# Shaping a nanobody against a DUF3768 protein

The target was a DUF3768 domain-containing protein from an uncultured Tateyamaria species: MPDKATQIIQDANDRFRRGEPGILGQIVLTLGIAGTLEETGGAPLDVIAIVQAFDTFTEDDGPYGTHEFGSFQFAGEACFWKIDLYDNRLECGSPEATDLSKTTRVLTIMLASEY

The starting nanobody, numbered sequentially like the target, was: QVQLQESGGGLVQAGGSLRLSCAASGGTSSILSMAWFRQAPGKAREFAAGINLLYGTTDYEDSVKGRFTISRDNAKNTMYLQMNSLKPEDTAVYYCAASRAYPINNFGNENAYDYWGKGTQVTVSS

The two are predicted to dock like this:
Amino acid sequence: MPDKATQIIQDANDRFRRGEPGILGQIVLTLGIAGTLEETGGAPLDVIAIVQAFDTFTEDDGPYGTHEFGSFQFAGEACFWKIDLYDNRLECGSPEATDLSKTTRVLTIMLASEY
Amino acid sequence: QVQLQESGGGLVQAGGSLRLSCAASGGTSSILSMAWFRQAPGKAREFAAGINLLYGTTDYEDSVKGRFTISRDNAKNTMYLQMNSLKPEDTAVYYCAASRAYPINNFGNENAYDYWGKGTQVTVSS
Repeated sequence: MPDKATQIIQDANDRFRRGEPGILGQIVLTLGIAGTLEETGGAPLDVIAIVQAFDTFTEDDGPYGTHEFGSFQFAGEACFWKIDLYDNRLECGSPEATDLSKTTRVLTIMLASEY
Repeated sequence: QVQLQESGGGLVQAGGSLRLSCAASGGTSSILSMAWFRQAPGKAREFAAGINLLYGTTDYEDSVKGRFTISRDNAKNTMYLQMNSLKPEDTAVYYCAASRAYPINNFGNENAYDYWGKGTQVTVSS
């Protein structure tokens, strides 16, 4: 059973990834993802929707059980997503990862080749 | 490289209206949000309005709510700020900003914006 801090962070990461309101953060697409969308005529929502629906976590996807990383396929490309937890100025890591009021999440979606 | 160009600024009497435009060019397919910031003389730059380009949601600074409306024409890669009931306190340089980020509760964080225009002057006289 993961400890309470891990469960708090995991719940917040899952809710944020799913697009639930009330959790500070942003989603970022890398240049590789933007290029793939341009070449295939896709839209950002096409790739974001896949990440929102992600539910196949394994130990290979993250060492701490916080649901902060995952791998998936998009447009024939191997891709990753990850969540990083920052302070609210997006300058440093969060001063307290379990405190939503002090934490801004950045979900990055990228090609595996960009990792 | 994304480039942003503001237009539509000028001199207007209090109570009047202006519409600002921000034309985006370059690799714009990766832009997920856009915003207007403004800077009055001697003051810090502050958020005015923002739009999420994925879902169409908007947010406004309290002092402009009900008077300003942000919108986008996706066919022309242009964002607009309709400014009504203008007050002398709205006098500022208005900057267009764009981000590859989709902010959820963080439209006013300048560090979230990757691209900035050079600004357009709005002057409201009494």

The site combined a strand running from G25 to L29, a helical patch around P44 and L45, and a loop from N88 to E91. The nanobody's CDR3 paired with the strand through backbone hydrogen bonds and also reached the loop, while CDR2 lay against the helix. All structures and binding effects here were computed, not measured.

Each candidate was built on, and compared with, the best design so far, called the baseline.

## The rim of the site

The first candidate changed S to F at position 29 and N to G at position 109. Its predicted affinity decreased, and it was dropped. The binder's S29 had only grazed target E38, whereas N109 had hydrogen-bonded to the backbone of N88 and rested on L90. Glycine lacks a side chain for either job, but the variant could not be placed reliably, and neither replacement could be singled out.

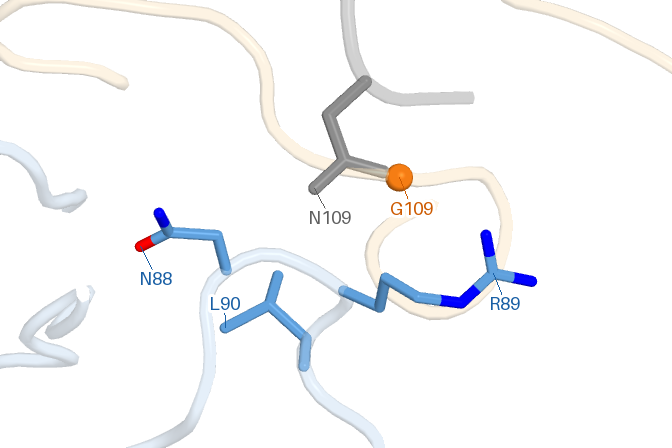
N to G at position 109 is shown near N88, R89 and L90, with the old side chain gray, the new one orange and target residues blue. These views use one predicted model apiece and draw its polar contacts as dashes; the text counts only contacts that most of the models share.

## CDR3 along the strand

Under Y to V at position 102 and P to L at position 103, predicted binding was far better. V102 kept the backbone hydrogen bond and packing with target I27, and L103 settled against Q26, which proline had hardly reached. The binder's I104 also gained packing on G25, and N106 a hydrogen bond to Q26. Valine favors strands and leucine offers more nonpolar surface, so either may have helped. The pair entered the baseline.

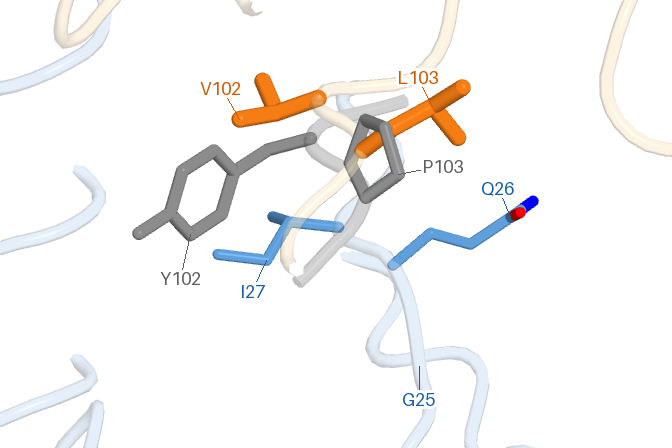
Y to V at position 102 and P to L at position 103 are shown beside target G25, Q26 and I27.

With N to I at position 106, computed binding strength seemed far higher than the baseline's. Asparagine's hydrogen bond to target Q26 gave way to packing across L24, G25, Q26 and T104. Elsewhere, the binder's Y55 gained a hydrogen bond to Q52, and N105 lost one to the G25 backbone. Covering this patch was apparently worth more than the polar contact, and I106 was carried forward.

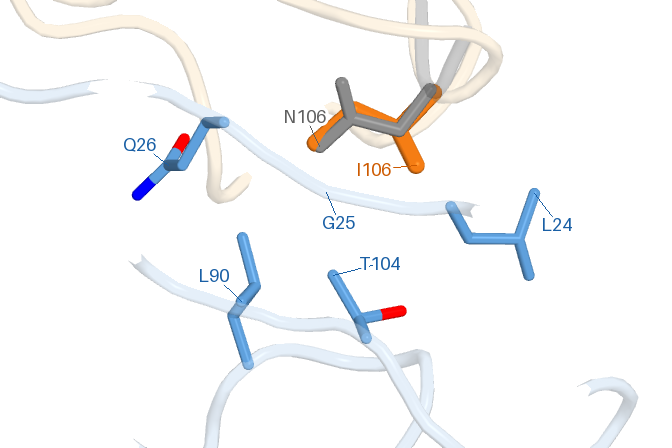
N to I at position 106 is shown among target L24, G25, Q26 and T104.

Following V to D at position 102 and I to T at position 106, the modelled complex showed greatly impaired binding. D102 kept both contacts with target I27, but put a charge against a nonpolar side chain. T106 traded broad packing for a hydrogen bond to Q26. The binder also lost L54's packing on L45 and the hydrogen bonds from Y55 to Q52 and I104 to G25. Either polar replacement could have been responsible, and neither was kept.

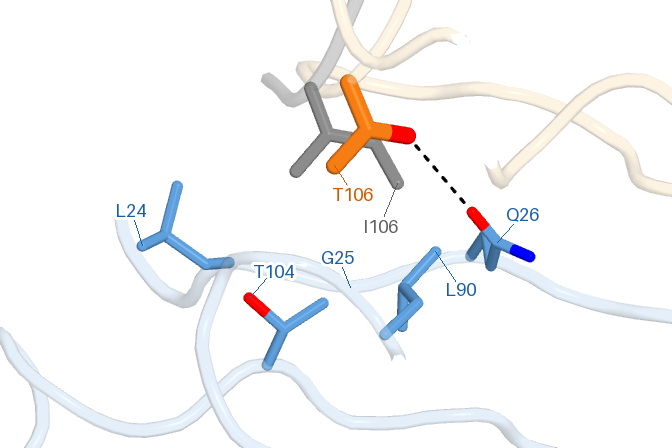
I to T at position 106 is shown with target L24, G25, Q26 and T104.

For the variant with R to S at position 100 and V to P at position 102, predicted binding strength shrank sharply, and the baseline stood. R100 had made no lasting contact, while V102 had paired with the backbone of target I27. Proline has no backbone NH and fits strands poorly, a plausible cause, though it was not tested alone and no dependable pose emerged.

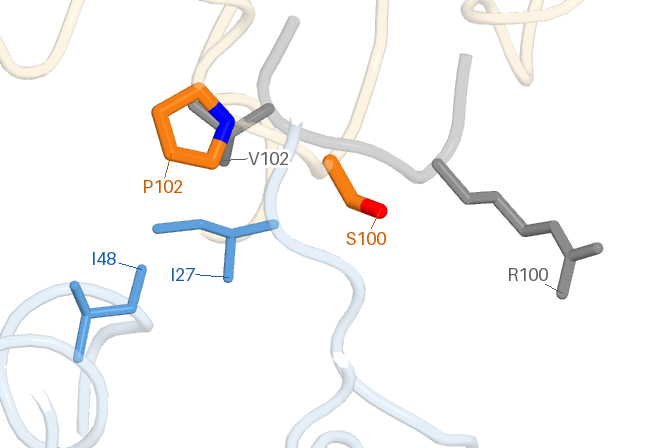
V to P at position 102 and R to S at position 100 are shown with target I27 and I48.

After A to L at position 101 and A to D at position 112, predicted affinity fell steeply, so both were discarded. A101 had rested on target Q26, and A112 had just brushed Q26 and L90. The nanobody now bound in a different pose, with L101 on V28 and D112 hydrogen-bonded to Q26. The original arrangement may have lacked room for one or both larger side chains.

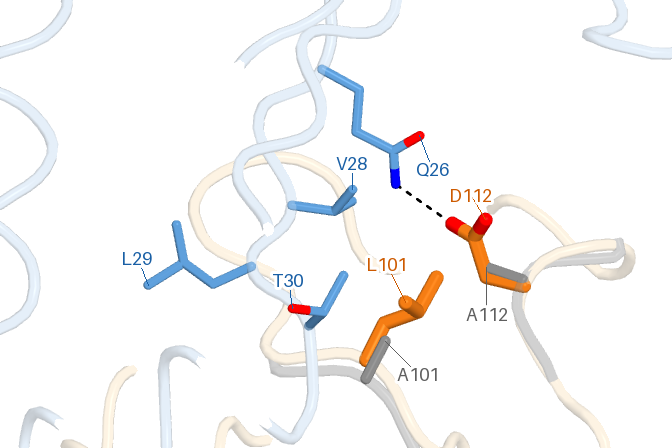
A to L at position 101 and A to D at position 112 are shown near target Q26 and V28, with the old binder laid onto the new pose.

Under L to R at position 103, binding was predicted to be far worse. Leucine had lain against target Q26, while the arginine variant had no trustworthy pose to inspect. A long, charged side chain was presumably a poor substitute for that compact nonpolar contact. L103 stayed.

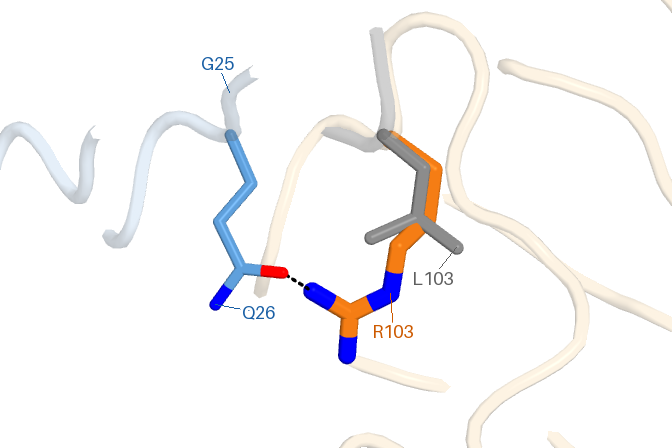
L to R at position 103 is shown beside target G25 and Q26.

With I to V at position 106, modelled binding strength seemed far lower than the baseline's. One carbon smaller, valine only skimmed target G25, Q26 and T104 and no longer packed on L24. New hydrogen bonds from the binder's N105 and N109 to the backbones of G25 and R89 did not compensate. The patch appeared to need isoleucine's reach as well as its nonpolar character, and I106 remained.

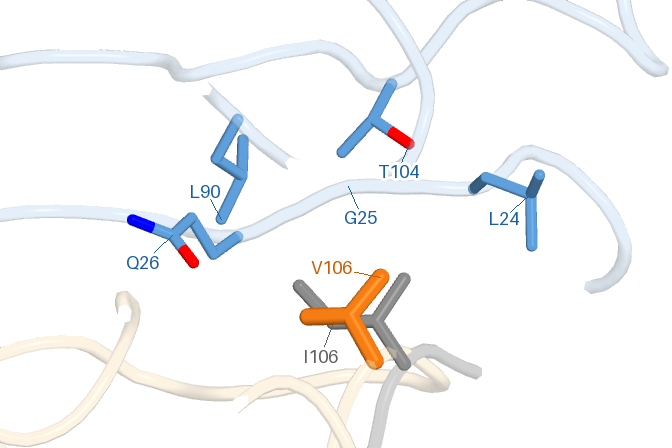
I to V at position 106 is shown against target L24, G25, Q26 and T104.

## CDR3 and the surrounding loops

Following A to V at position 101 and N to R at position 111, the complex showed severely impaired binding in the prediction, and the pair was dropped. A101 had packed on target Q26, and N111 had hydrogen-bonded to E91 and the backbone of R89. Valine might have crowded the strand, or arginine might have been repelled by R89. Without a reliable pose, both remained guesses.

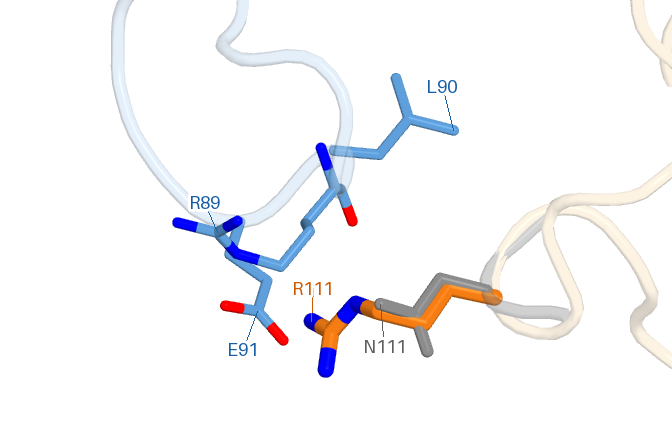
N to R at position 111 is shown near target R89, L90 and E91, with the variant laid onto the earlier design's pose.

For the variant with V to Y at position 102 and N to D at position 105, computed binding strength dropped heavily. The restored tyrosine kept the backbone bond to target I27 but packed on P44 and I48 instead, and the binder's L54 also gained contact with I48. D105 stayed on L24, its hydrogen bond moving from the backbone of P21 to that of G22. The ring's bulk or the new charge may have been costly, but the contacts did not settle which. Neither was retained.

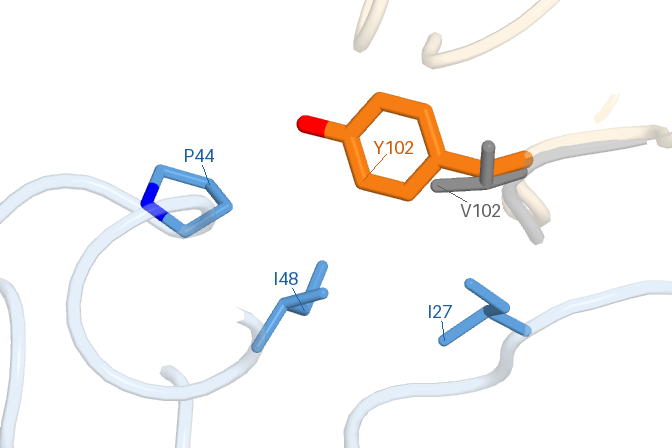
V to Y at position 102 is shown with target I27, P44 and I48.

## The helical patch and its neighbors

After L to Y at position 32 and L to V at position 54, predicted affinity increased. In the baseline, L32 had made only glancing contact with target P44, whereas Y32 packed on both L29 and P44. V54 kept leucine's contact with L45 and added P44. The two seemed to cover this nonpolar surface more fully, and they joined the baseline together.

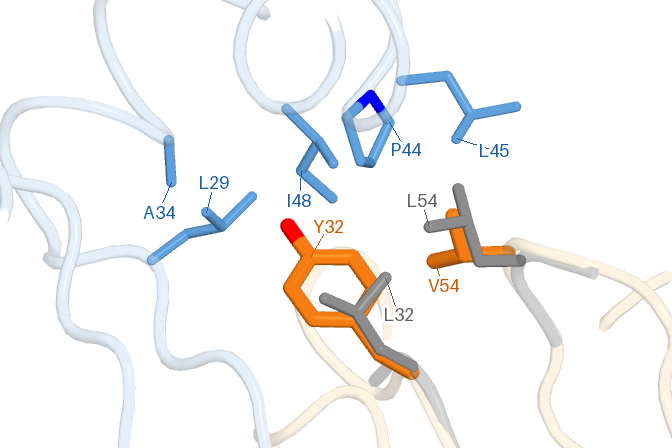
L to Y at position 32 and L to V at position 54 are shown around target L29, P44 and L45.

Under T to N at position 57 and V to L at position 102, predicted binding was essentially unaffected. Neither residue at position 57 held a contact. L102 preserved the interactions with target I27 and reached L29, while the binder's I104 gained packing on I27 and N105 a hydrogen bond to the G25 backbone. Leucine looked tolerable, but the baseline was unchanged.

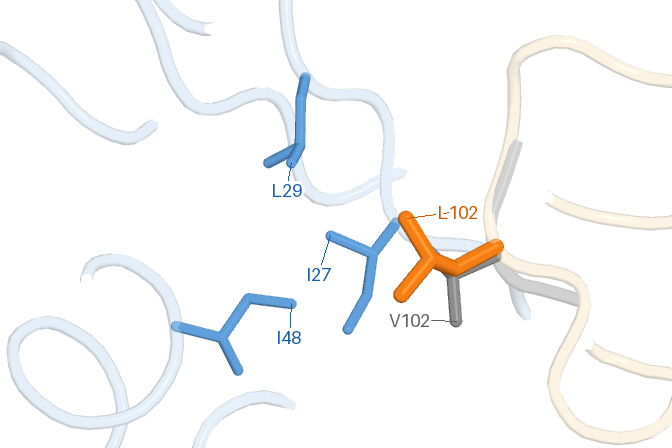
V to L at position 102 is shown beside target I27, L29 and I48.

With S to N at position 30, computed binding strength seemed level with the baseline's. Serine had grazed target A34, and asparagine grazed L31. So peripheral a position probably contributed little either way, and S30 stayed.

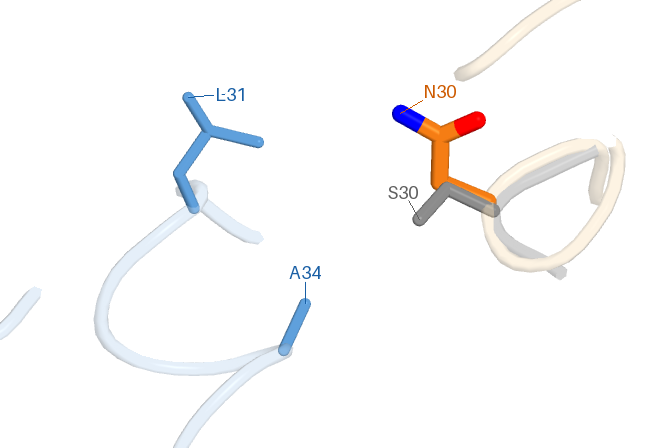
S to N at position 30 is shown near target L31 and A34.

## Across the strand and its flanks

Following I to L at position 104 and N to D at position 111, the modelled complex showed about the same binding. L104 kept the packing on target F16 and the backbone bond to G25, while its other packing moved from G25 to I27. D111 exchanged asparagine's hydrogen bonds for packing and a salt bridge with R89, and the binder's N105 gained contact with G22 and I23. These looked like even trades and were not adopted.

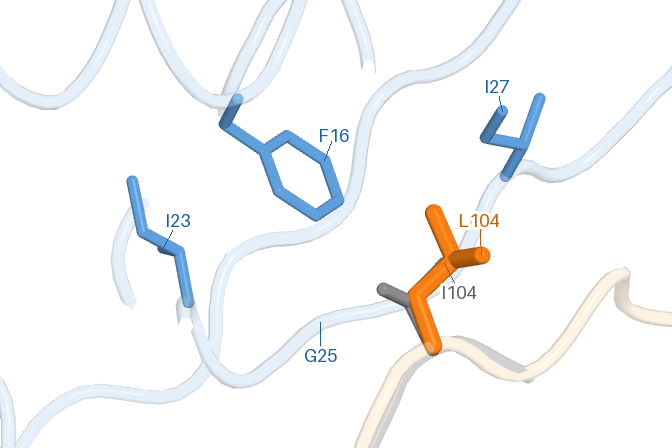
I to L at position 104 is shown among target F16, I23, G25 and I27.

For the variant with Y to Q at position 32 and I to V at position 106, predicted binding strength shrank, and the baseline stood. Q32 lost tyrosine's packing on target L29 and scarcely met P44. V106 held L24 and G25 but gave up Q26 and T104, while the binder's N105 gained a hydrogen bond to the G25 backbone. Valine had already been unfavorable alone, so glutamine's share was unclear.

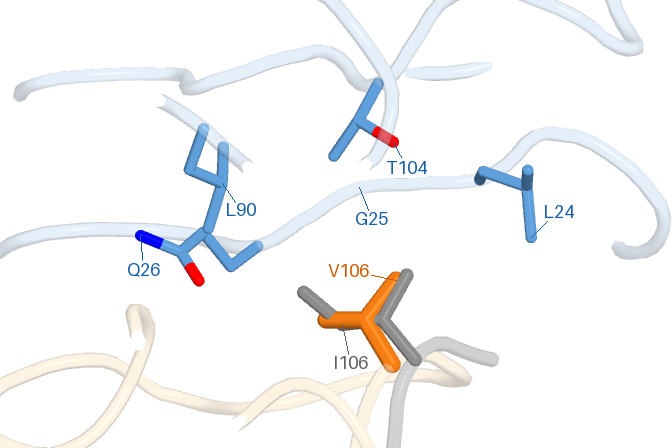
I to V at position 106 is shown with target L24, G25, Q26 and T104.

## What the target wants

The best design carried Y32, V54, V102, L103 and I106. It had a confidently modelled interface and was predicted to bind far better than the start.

Its sequence was: QVQLQESGGGLVQAGGSLRLSCAASGGTSSIYSMAWFRQAPGKAREFAAGINLVYGTTDYEDSVKGRFTISRDNAKNTMYLQMNSLKPEDTAVYYCAASRAVLINIFGNENAYDYWGKGTQVTVSS

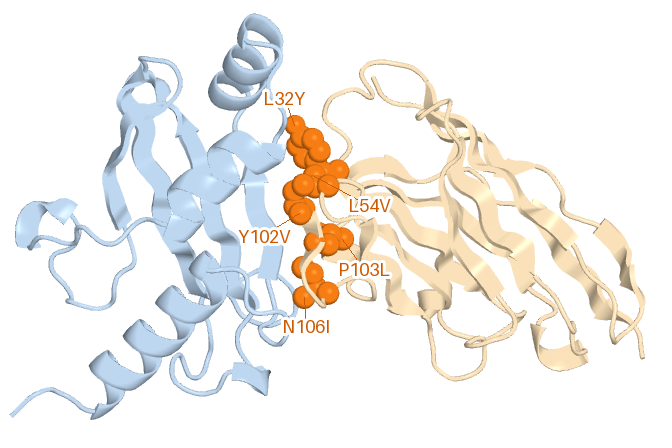
The final complex is shown with the target pale blue, the binder pale orange and side chains that differ from the start as orange spheres.

The predictions favored a CDR3 that paired its backbone with target I27 and G25, through positions 102 and 104, and laid nonpolar side chains along the strand. That meant valine or leucine at 102, leucine at 103, and isoleucine or leucine at 104 against F16. The clearest preference was isoleucine at 106, spanning target L24 through Q26 and T104.

On the helical side, they favored the binder's Y32 and V54 together over L29, P44 and L45, with Y55 reaching Q52. The N88 to E91 loop was met by polar residues: asparagine at 109, and asparagine or possibly aspartate at 111.

The clearest things to avoid were arginine at 103 and a smaller side chain at 106. Aspartate, proline or tyrosine at 102, anything larger than alanine at 101, glycine at 109 and arginine at 111 were also suspect, though each lost only alongside another replacement.